# Fitting a minibinder to a helical face of a BLUF domain-containing protein

The site on this BLUF domain-containing protein from Sphingomonas glacialis posed a problem of mixed chemistry. Its helices and an adjoining loop presented aliphatic and aromatic side chains, which favor burial, alongside charged ones, which need water or a polar partner. A 64-residue minibinder had to accommodate both using three strands and their loops. All structures and binding outcomes described here were computed, not measured.

Target sequence: MALRRFIGNIPPMIHSLLYVSTQAFTPADADATIARIVTGSRRRNVRFGVTGALIATARRFAQVIEGPSDSIATLFASIRFDPSHRDVTVLLADTISERRFGEWSLAYHGLAPYLEHVVAPMVASRTVTERDGHRLISVMRYLAAEPIWASTVHTTAES

Starting binder sequence: ENKYSLWVTFPNASDKSKEELKELAKQKAKEKMGDKWEAVRILVDEDYQDGDDVDVFVFLRKKQ

Modelled complex:
């Protein structure tokens, strides 16, 4: 356990950024492309002291990242210019007192097609509200903690 | 697809119990989705407040 001196003891500020985007690859490439993104993001997140979660729907991403302000700024600059997606839309960018996703460098439990109609309207939207962002965070927290449901056997295979 | 999900917002509902809100959300989901779908998980959003409205997220599965 590391003890901090109390004079000047300020709790660490955790920056949180939530964005949504449109995937820029075909469905045929999706499994392999997403697997590479998740693997690379998990490694990068550990290096930068970042935690978070990723939702991949049929055509969209939703991602939250949490960590030191410089880490979030550096990672988001890279995220914005990643050719794997377009129409990156920030829903929330705020400071929080505790990590919401601190157990995971990146929580990801497989495709979530049942969230397509939730995420899709937010991408490039002029009418997305702070409430919309907080609602999405709540769902992402639930899914991060429920990997069996998130990845579940209830999905019907499409032919 | 055999899975679906939706938000239901209840105005002026901050004084309702979690159980009451889950039942109301189940009924709203049935009204919107019909009898082919069943609610299988219901999340009452207790972490964010914007006035007295309460948001409830419903996960649904298609019936056999």
């Amino acid at each position: 356990m590391a003890l901090r001196r109390f004079i000047g003891n300020i709790p660490p500020m955790i920056h949180s950024l939530l964005y949504v985007s449109t995937q820029a690859f075909t469905p045929a490439d999706a499994d392999a492309t997403i697997a590479r993104i998740v693997t690379g993001s998990r490694r990068r997140n550990v290096r930068f002291g970042v935690t978070g979660a990723l939702i991949a729907t049929a055509r969209r991403f939703a991602q939250v990242i949490e960590g030191p302000s410089d880490s979030i700024a550096t990672l988001f600059a890279s995220i914005r210019f990643d050719p794997s997606h377009r129409d990156v839309t920030v829903l929330l960018a705020d400071t929080i007192s505790e990590r919401r996703f601190g157990e995971w460098s990146l929580a990801y439990h497989g495709l979530a097609p049942y969230l397509e109609h939730v995420v899709a309207p937010m991408v490039a939207s002029r009418t997305v509200t702070e409430r919309d962002g907080h609602r999405l965070i709540s769902v992402m927290r639930y899914l991060a903690a429920e990997p069996i449901w998130a990845s579940t056997v209830h999905t019907t295979a499409e032919s | 697809e055999n899975k679906y999900s939706l938000w239901v917002t209840f105005p002026n509902a901050s004084d309702k119990s979690k159980e009451e809100l889950k039942e109301l959300a189940k009924q709203k989901a049935k009204e919107k989705m019909g009898d082919k779908w069943e609610a299988v998980r219901i999340l009452v959003d207790e972490d964010y407040q914007d006035g007295d409205d309460v948001d409830v997220f419903v996960f649904l599965r298609k019936k056999q």

Each trial altered the baseline, meaning the best design up to that point, and was compared with it. All changes were made in the binder.

## 1. Methionine in place of Leu43 and asparagine in place of Phe57

Put simply, these two changes were predicted to make the binder stick less tightly. In the baseline, Leu43 lay against target Val139 and Tyr142, while Phe57 covered target Leu115, Val118 and Val139. The variant could not be placed reliably on the target. A small polar amide was probably a poor substitute for a ring on that greasy patch, although its effect could not be separated from that of the methionine.

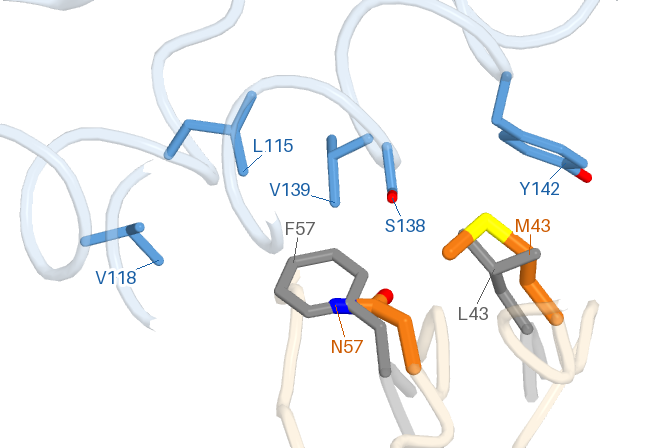
Methionine in place of Leu43 and asparagine in place of Phe57, with old side chains gray, new ones orange, and target residues including Leu115, Val118, Val139 and Tyr142 blue. In every panel, a dashed line is a polar contact in that particular model; the description keeps to bonds found in a majority of the models.

## 2. Glutamine in place of Leu6 and glutamate in place of Asp55

The computed consequence of this pair was weakened binding. Leu6 had only grazed target His117, and glutamine found no lasting contact. Glu55 kept the aspartate's salt bridge to target Arg131 and added one to Arg135. Elsewhere, however, binder Asp47 lost its bridge to target Arg141, and binder Tyr48 left target Arg131 and His134. Those losses in the loop may have outweighed the new charge pair.

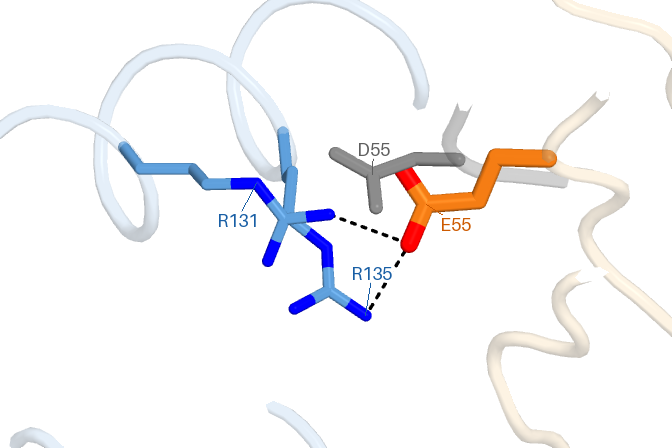
Glutamate in place of Asp55, beside target Arg131 and Arg135.

## 3. Tyrosine in place of Phe59

With tyrosine in place of Phe59, the modelled binder held the target less firmly. The phenylalanine had nestled among target Tyr114, Tyr142, Leu143 and Trp149, and no trustworthy arrangement emerged for the variant. Tyrosine adds only a hydroxyl, so this pocket probably lacked either the room or a hydrogen-bond partner for it.

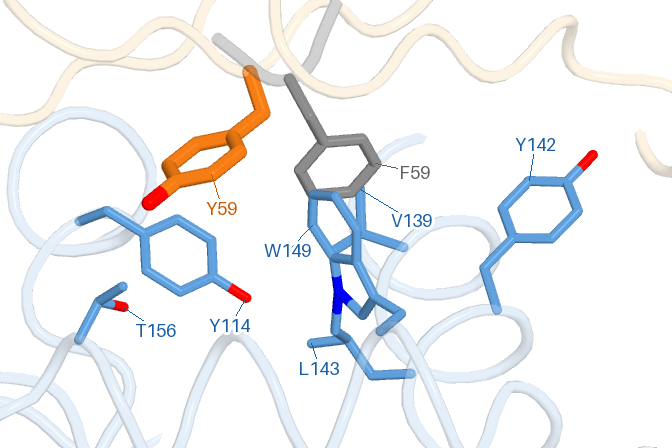
Tyrosine in place of Phe59, among target residues including Tyr114, Tyr142, Leu143 and Trp149.

## 4. Serine in place of Thr9 and isoleucine in place of Leu43

Together, these changes made the binder stick more tightly in the prediction, and both entered the baseline. Position 9 traded a glancing contact with target Arg131 for one with Arg135. Ile43 still rested on target Tyr142 but no longer on Val139.

The binder also shifted. Its Ser5 gained packing and a backbone-to-backbone hydrogen bond with target Tyr114 while losing its bond to His117. Binder Trp7 moved from target Val139 to Val118, and binder Asp50 lost its salt bridge to target Arg131. The benefit may have come from this reseating, but neither change could be credited alone.

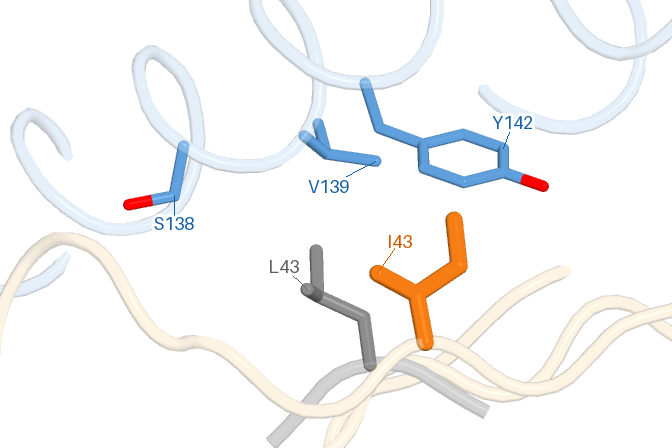
Isoleucine in place of Leu43, near target Ser138, Val139 and Tyr142.

## 5. Tryptophan in place of Tyr4 and aspartate in place of Ile43

The predicted consequence of these changes was greatly weakened binding. Tyr4 had leaned on target His117 and Ile43 on target Tyr142, but the variant's position was too uncertain to assign new contacts. Pressing a carboxylate against an aromatic ring would cost it hydration, and the bulkier tryptophan may also have fitted poorly.

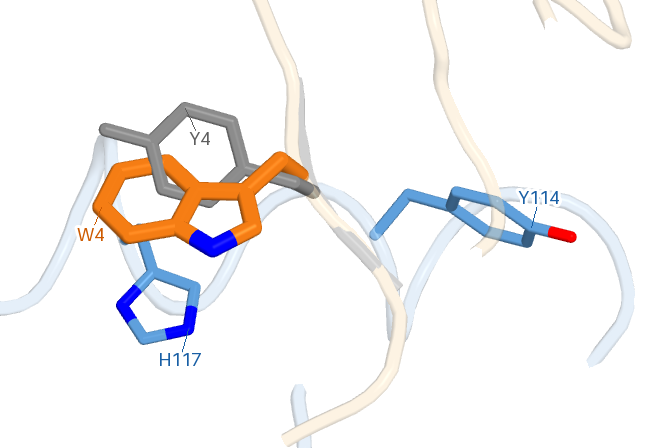
Tryptophan in place of Tyr4, overlaid on the earlier design's pose near target Tyr114 and His117.

## 6. Aspartate in place of Tyr4 and threonine in place of Arg41

With this pair, the binder was expected to hold the target far less firmly. Asp4 hydrogen-bonded to target His117 where the tyrosine had packed. Arg41 had touched target Leu111, hydrogen-bonded to Tyr142 and formed a salt bridge with Glu146, whereas threonine merely rested against Tyr142. The binder shifted, gaining some hydrophobic contacts but losing the packing of its Ser5 and Val40 on target Tyr114. Removing the ring, the long cation or both could explain the decline.

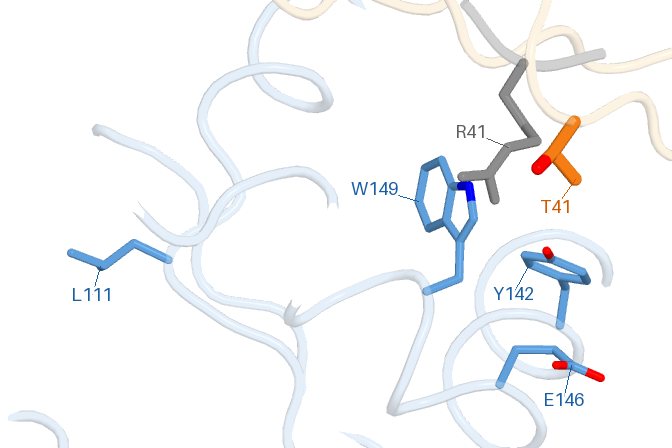
Threonine in place of Arg41, with target Leu111, Tyr142, Glu146 and Trp149.

## 7. Phenylalanine in place of Ser5 and lysine in place of Arg61

Put simply, these changes made the modelled binder stick more tightly, and both were carried forward. Ser5 had engaged only target Tyr114. Phe5 gave up those hydrogen bonds but spread across target Tyr114, Leu115, Val118 and Val139, and its backbone bonded to His117. Lys61 lay along target Trp149, where the arginine had just brushed Tyr114.

As the binder resettled, its Trp7 reached target Met122 and its Tyr4 hydrogen-bonded to His117, while contacts with target Leu111 disappeared. Burial of the new ring was a plausible source of the gain, though this trial did not isolate it.

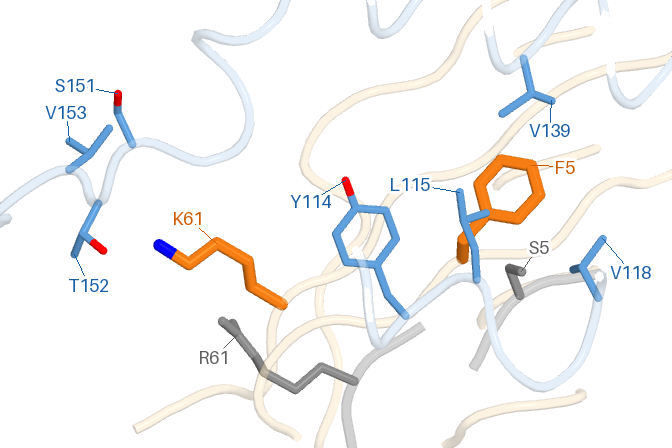
Phenylalanine in place of Ser5 and lysine in place of Arg61, with target residues including Tyr114, Leu115, Val118 and Val139.

## 8. Leucine in place of Phe5 and phenylalanine in place of Trp37

The consequence of these two changes was much weaker predicted binding. Leu5 retained target Leu115, Val139 and the backbone bond to His117, but lost Tyr114 and Val118. Position 37 had no persistent contact with the target before or after. Thinner coverage of the hydrophobic patch probably contributed, and any effect of Phe37 was presumably indirect.

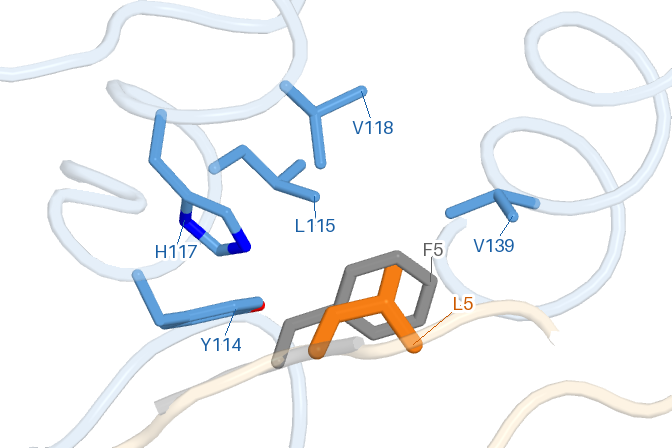
Leucine in place of Phe5, with target Tyr114, Leu115, His117, Val118 and Val139.

## 9. Isoleucine in place of Asp45

With isoleucine in place of Asp45, the binder held the target far less firmly in the computation. This loop aspartate had hydrogen-bonded to target Ser138, and isoleucine could only sit against it. Binder Asp47 picked up a bond to that serine and binder Arg41 met target Tyr142, without making up the loss. The serine's hydroxyl apparently favored a polar partner at position 45.

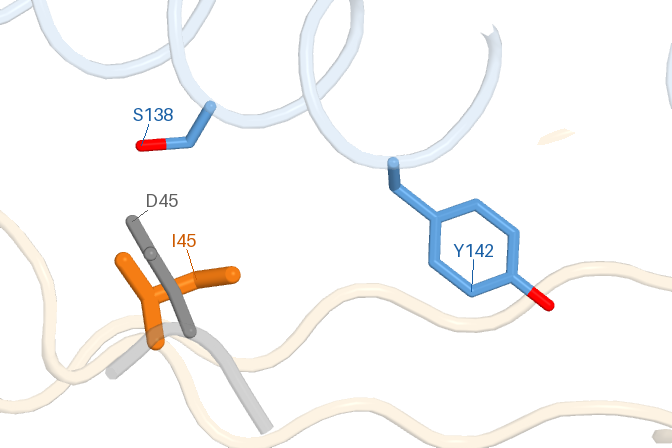
Isoleucine in place of Asp45, near target Ser138 and Tyr142.

## 10. Lysine in place of Arg41

Lysine in place of Arg41 was predicted to make the binder stick more tightly, and it joined the baseline. It preserved the salt bridge to target Glu146 and added packing against Ile148, while binder Phe59 gained contact with target Tyr114. The slimmer cation seemed to suit a target loop where an acid and a hydrophobic residue lay close together.

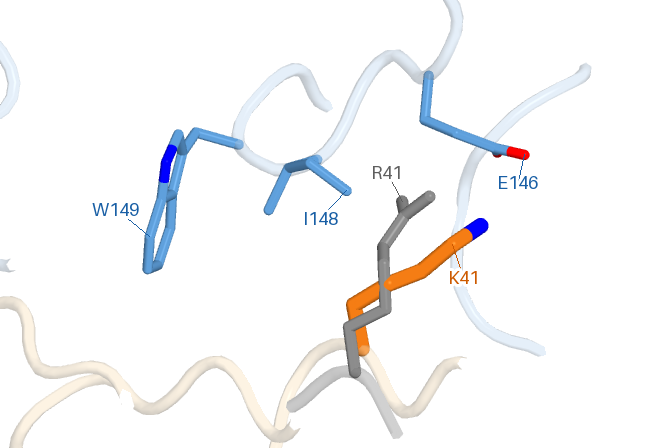
Lysine in place of Arg41, beside target Glu146, Ile148 and Trp149.

## 11. Methionine in place of Leu60

The computed consequence of this change was essentially preserved binding, and the baseline kept its leucine. Both side chains only skimmed target Trp149, so exchanging one hydrophobic residue for another probably altered little at the interface.

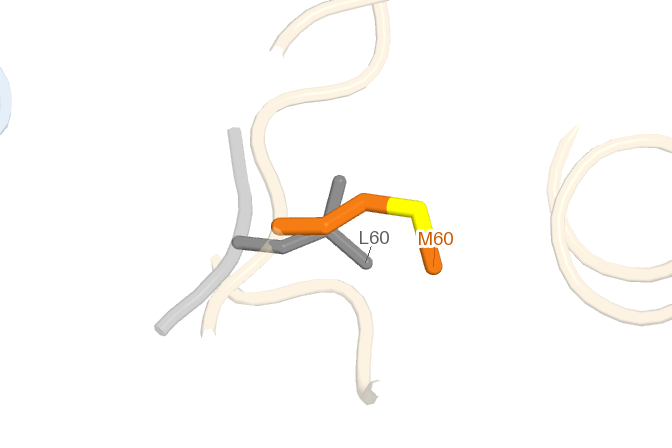
Methionine in place of Leu60, with no target residue near enough to be drawn.

## 12. Aspartate in place of Phe5 and glutamine in place of Asp55

With these changes, the binder was predicted to hold the target much less firmly. Phe5 had covered the hydrophobic patch around target Leu115 and Val139, and Asp55 had paired with target Arg131 and Arg135. No dependable complex was obtained. The variant put a charge on a nonpolar site and removed one beside the arginines, and either could have been costly.

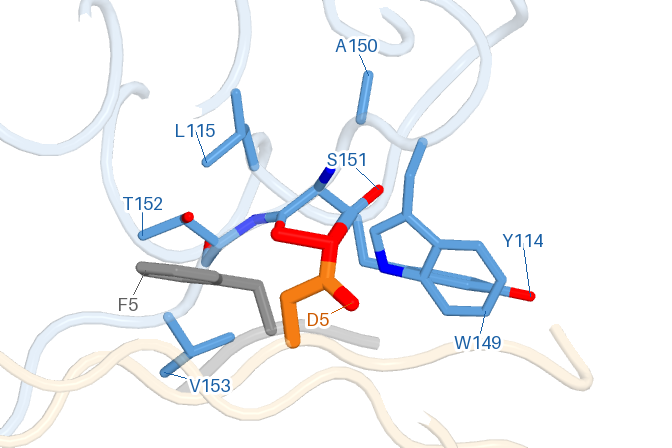
Aspartate in place of Phe5, with target residues including Tyr114, Leu115 and Trp149.

## 13. Arginine in place of Lys3 and methionine in place of Phe5

Put simply, this pair left the modelled binder sticking about as before, and neither change was adopted. Arg3 kept the lysine's contacts with target Tyr114 and Trp149 and added Pro113. Met5 retained target Leu115, Val139 and the bond to His117. It lost packing on Tyr114 and Val118 but formed a backbone-to-backbone hydrogen bond with Tyr114. Binder Lys41 also lost its bridge to target Glu146. The gains and losses may have roughly cancelled.

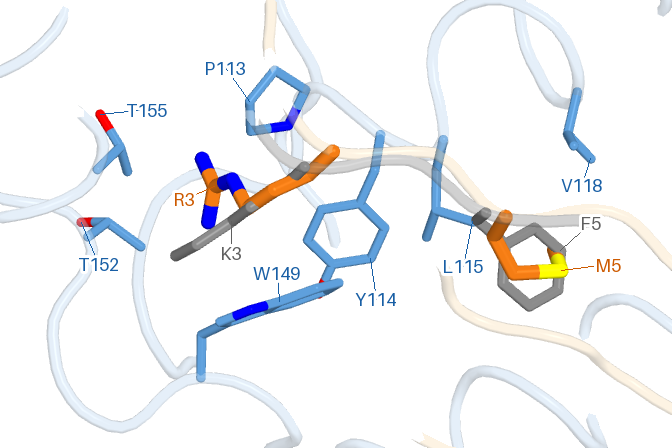
Arginine in place of Lys3 and methionine in place of Phe5, with target residues including Pro113, Tyr114, Leu115 and Trp149.

## 14. Leucine in place of Phe5

The predicted consequence of this change alone was weakened binding. As in trial 8, leucine reached target Leu115 and Val139 but not Tyr114 or Val118, suggesting that its short, branched side chain could not replace the broad ring. The decline was milder than in that trial, which had also changed Trp37 and used an earlier baseline.

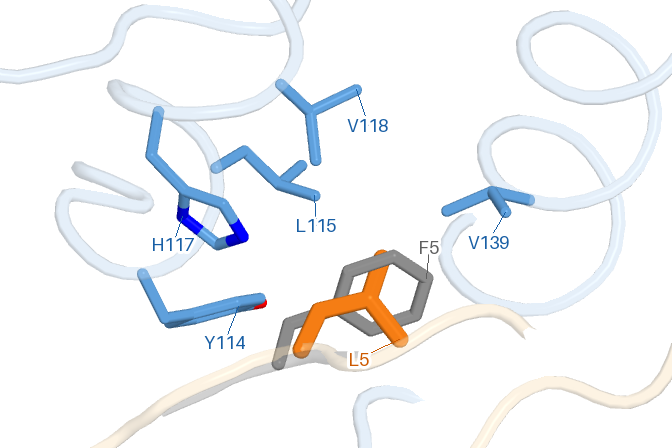
Leucine in place of Phe5, near target Tyr114, Leu115, His117, Val118 and Val139.

## 15. Tyrosine in place of Lys3

With tyrosine in place of Lys3, the binder was computed to hold the target less firmly. Lysine had lain against target Tyr114 and Trp149, whereas tyrosine kept Tyr114 and exchanged Trp149 for Val153. Long cationic side chains often sit well on aromatic faces, which might explain why both lysine and arginine had engaged the tryptophan.

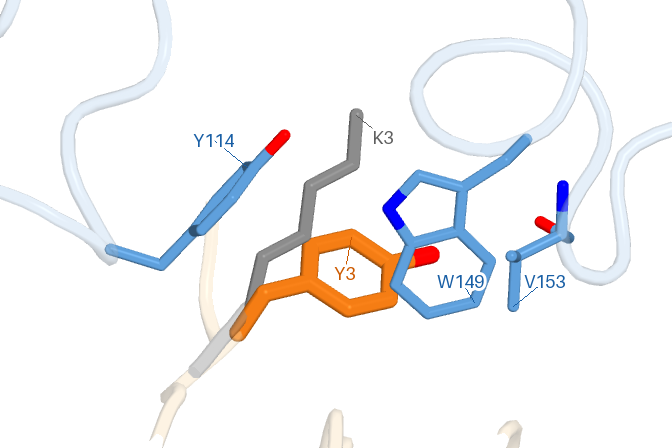
Tyrosine in place of Lys3, with target Tyr114, Trp149 and Val153.

## 16. Aspartate in place of Phe5

On its own, aspartate in place of Phe5 was predicted to make the binder stick far less tightly. The ring that had covered target Tyr114, Leu115, Val118 and Val139 was gone, and the variant found no convincing placement. This change was thus damaging even with binder Asp55 intact, probably because it both removed packing and offered a charge to a nonpolar surface.

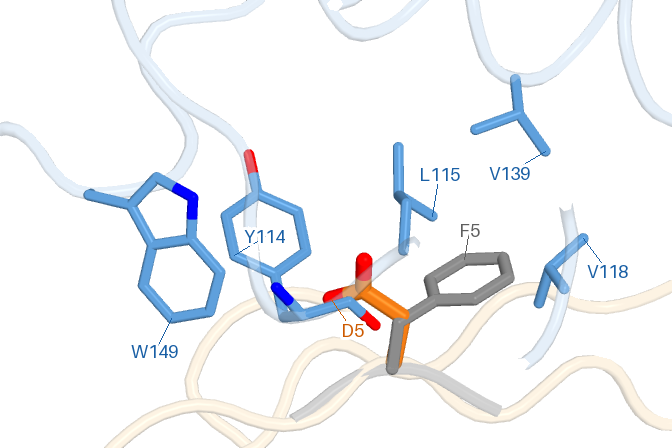
Aspartate in place of Phe5, overlaid on the earlier design's pose with target Tyr114, Leu115, Val118, Val139 and Trp149.

## 17. Alanine in place of Phe5

The modelled consequence of alanine here was sharply weakened binding. Of the contacts at position 5, only the backbone bond to target His117 survived. The binder shifted, separating its Trp7 from target Met122 and its Lys41 from target Glu146, and new packing on target Ser138 and Tyr142 did not compensate. Since alanine introduced no charge, lost hydrophobic bulk appeared sufficient to cause a large decline.

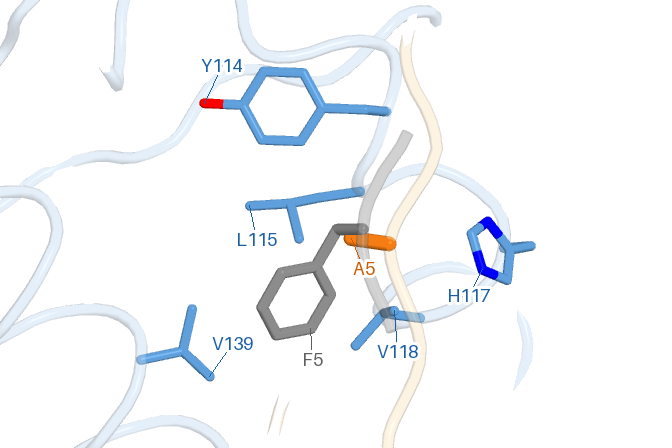
Alanine in place of Phe5, with target Tyr114, Leu115, His117, Val118 and Val139.

## The resulting design and the target's preferences

The best design was the one from trial 10, predicted to bind far better than the start. It carried phenylalanine in place of Ser5, serine in place of Thr9, lysine in place of Arg41, isoleucine in place of Leu43 and lysine in place of Arg61.

Final binder sequence: ENKYFLWVSFPNASDKSKEELKELAKQKAKEKMGDKWEAVKIIVDEDYQDGDDVDVFVFLKKKQ

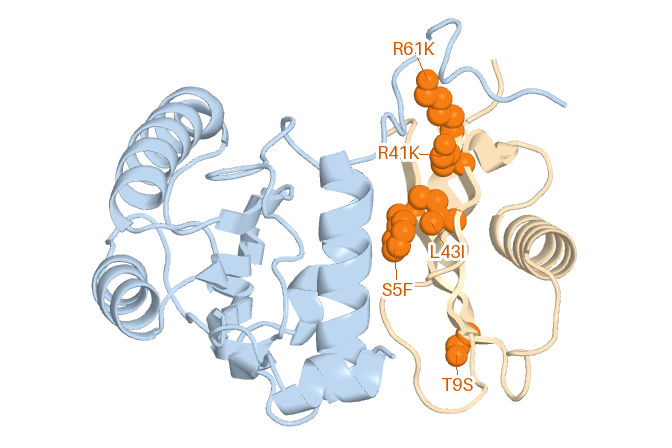
The whole final complex, with the target pale blue, the binder pale orange and side chains that differ from the start as orange spheres.

The predictions favored an aromatic center on the binder's strands. Phe5 covered target Tyr114, Leu115, Val118 and Val139, and Trp7 extended that cover to target Met122 and Leu136. Binder Phe57 and Ile43 met target Tyr142, while binder Phe59 fitted among target Tyr114, Leu143, Ile148 and Trp149. Position 5 did best with a large nonpolar side chain of long reach, although methionine matched phenylalanine only in a trial that also introduced Arg3.

Around that center, the favored design matched the target's polar groups. Binder Lys41 paired with target Glu146, and binder Asp45 bonded to target Ser138. The binder's Asp47, Asp50, Asp53 and Asp55 faced the target's Arg131, Arg135 and Arg141. Its Tyr4 met target His117, and its Lys3 and Lys61 lay against target Trp149.

The predictions argued against leucine, alanine or aspartate at position 5, tyrosine at 3 or 59, and isoleucine at 45. On the weaker evidence of paired changes, they also discouraged small polar side chains at 43 and 57 and removal of the positive charge at 41.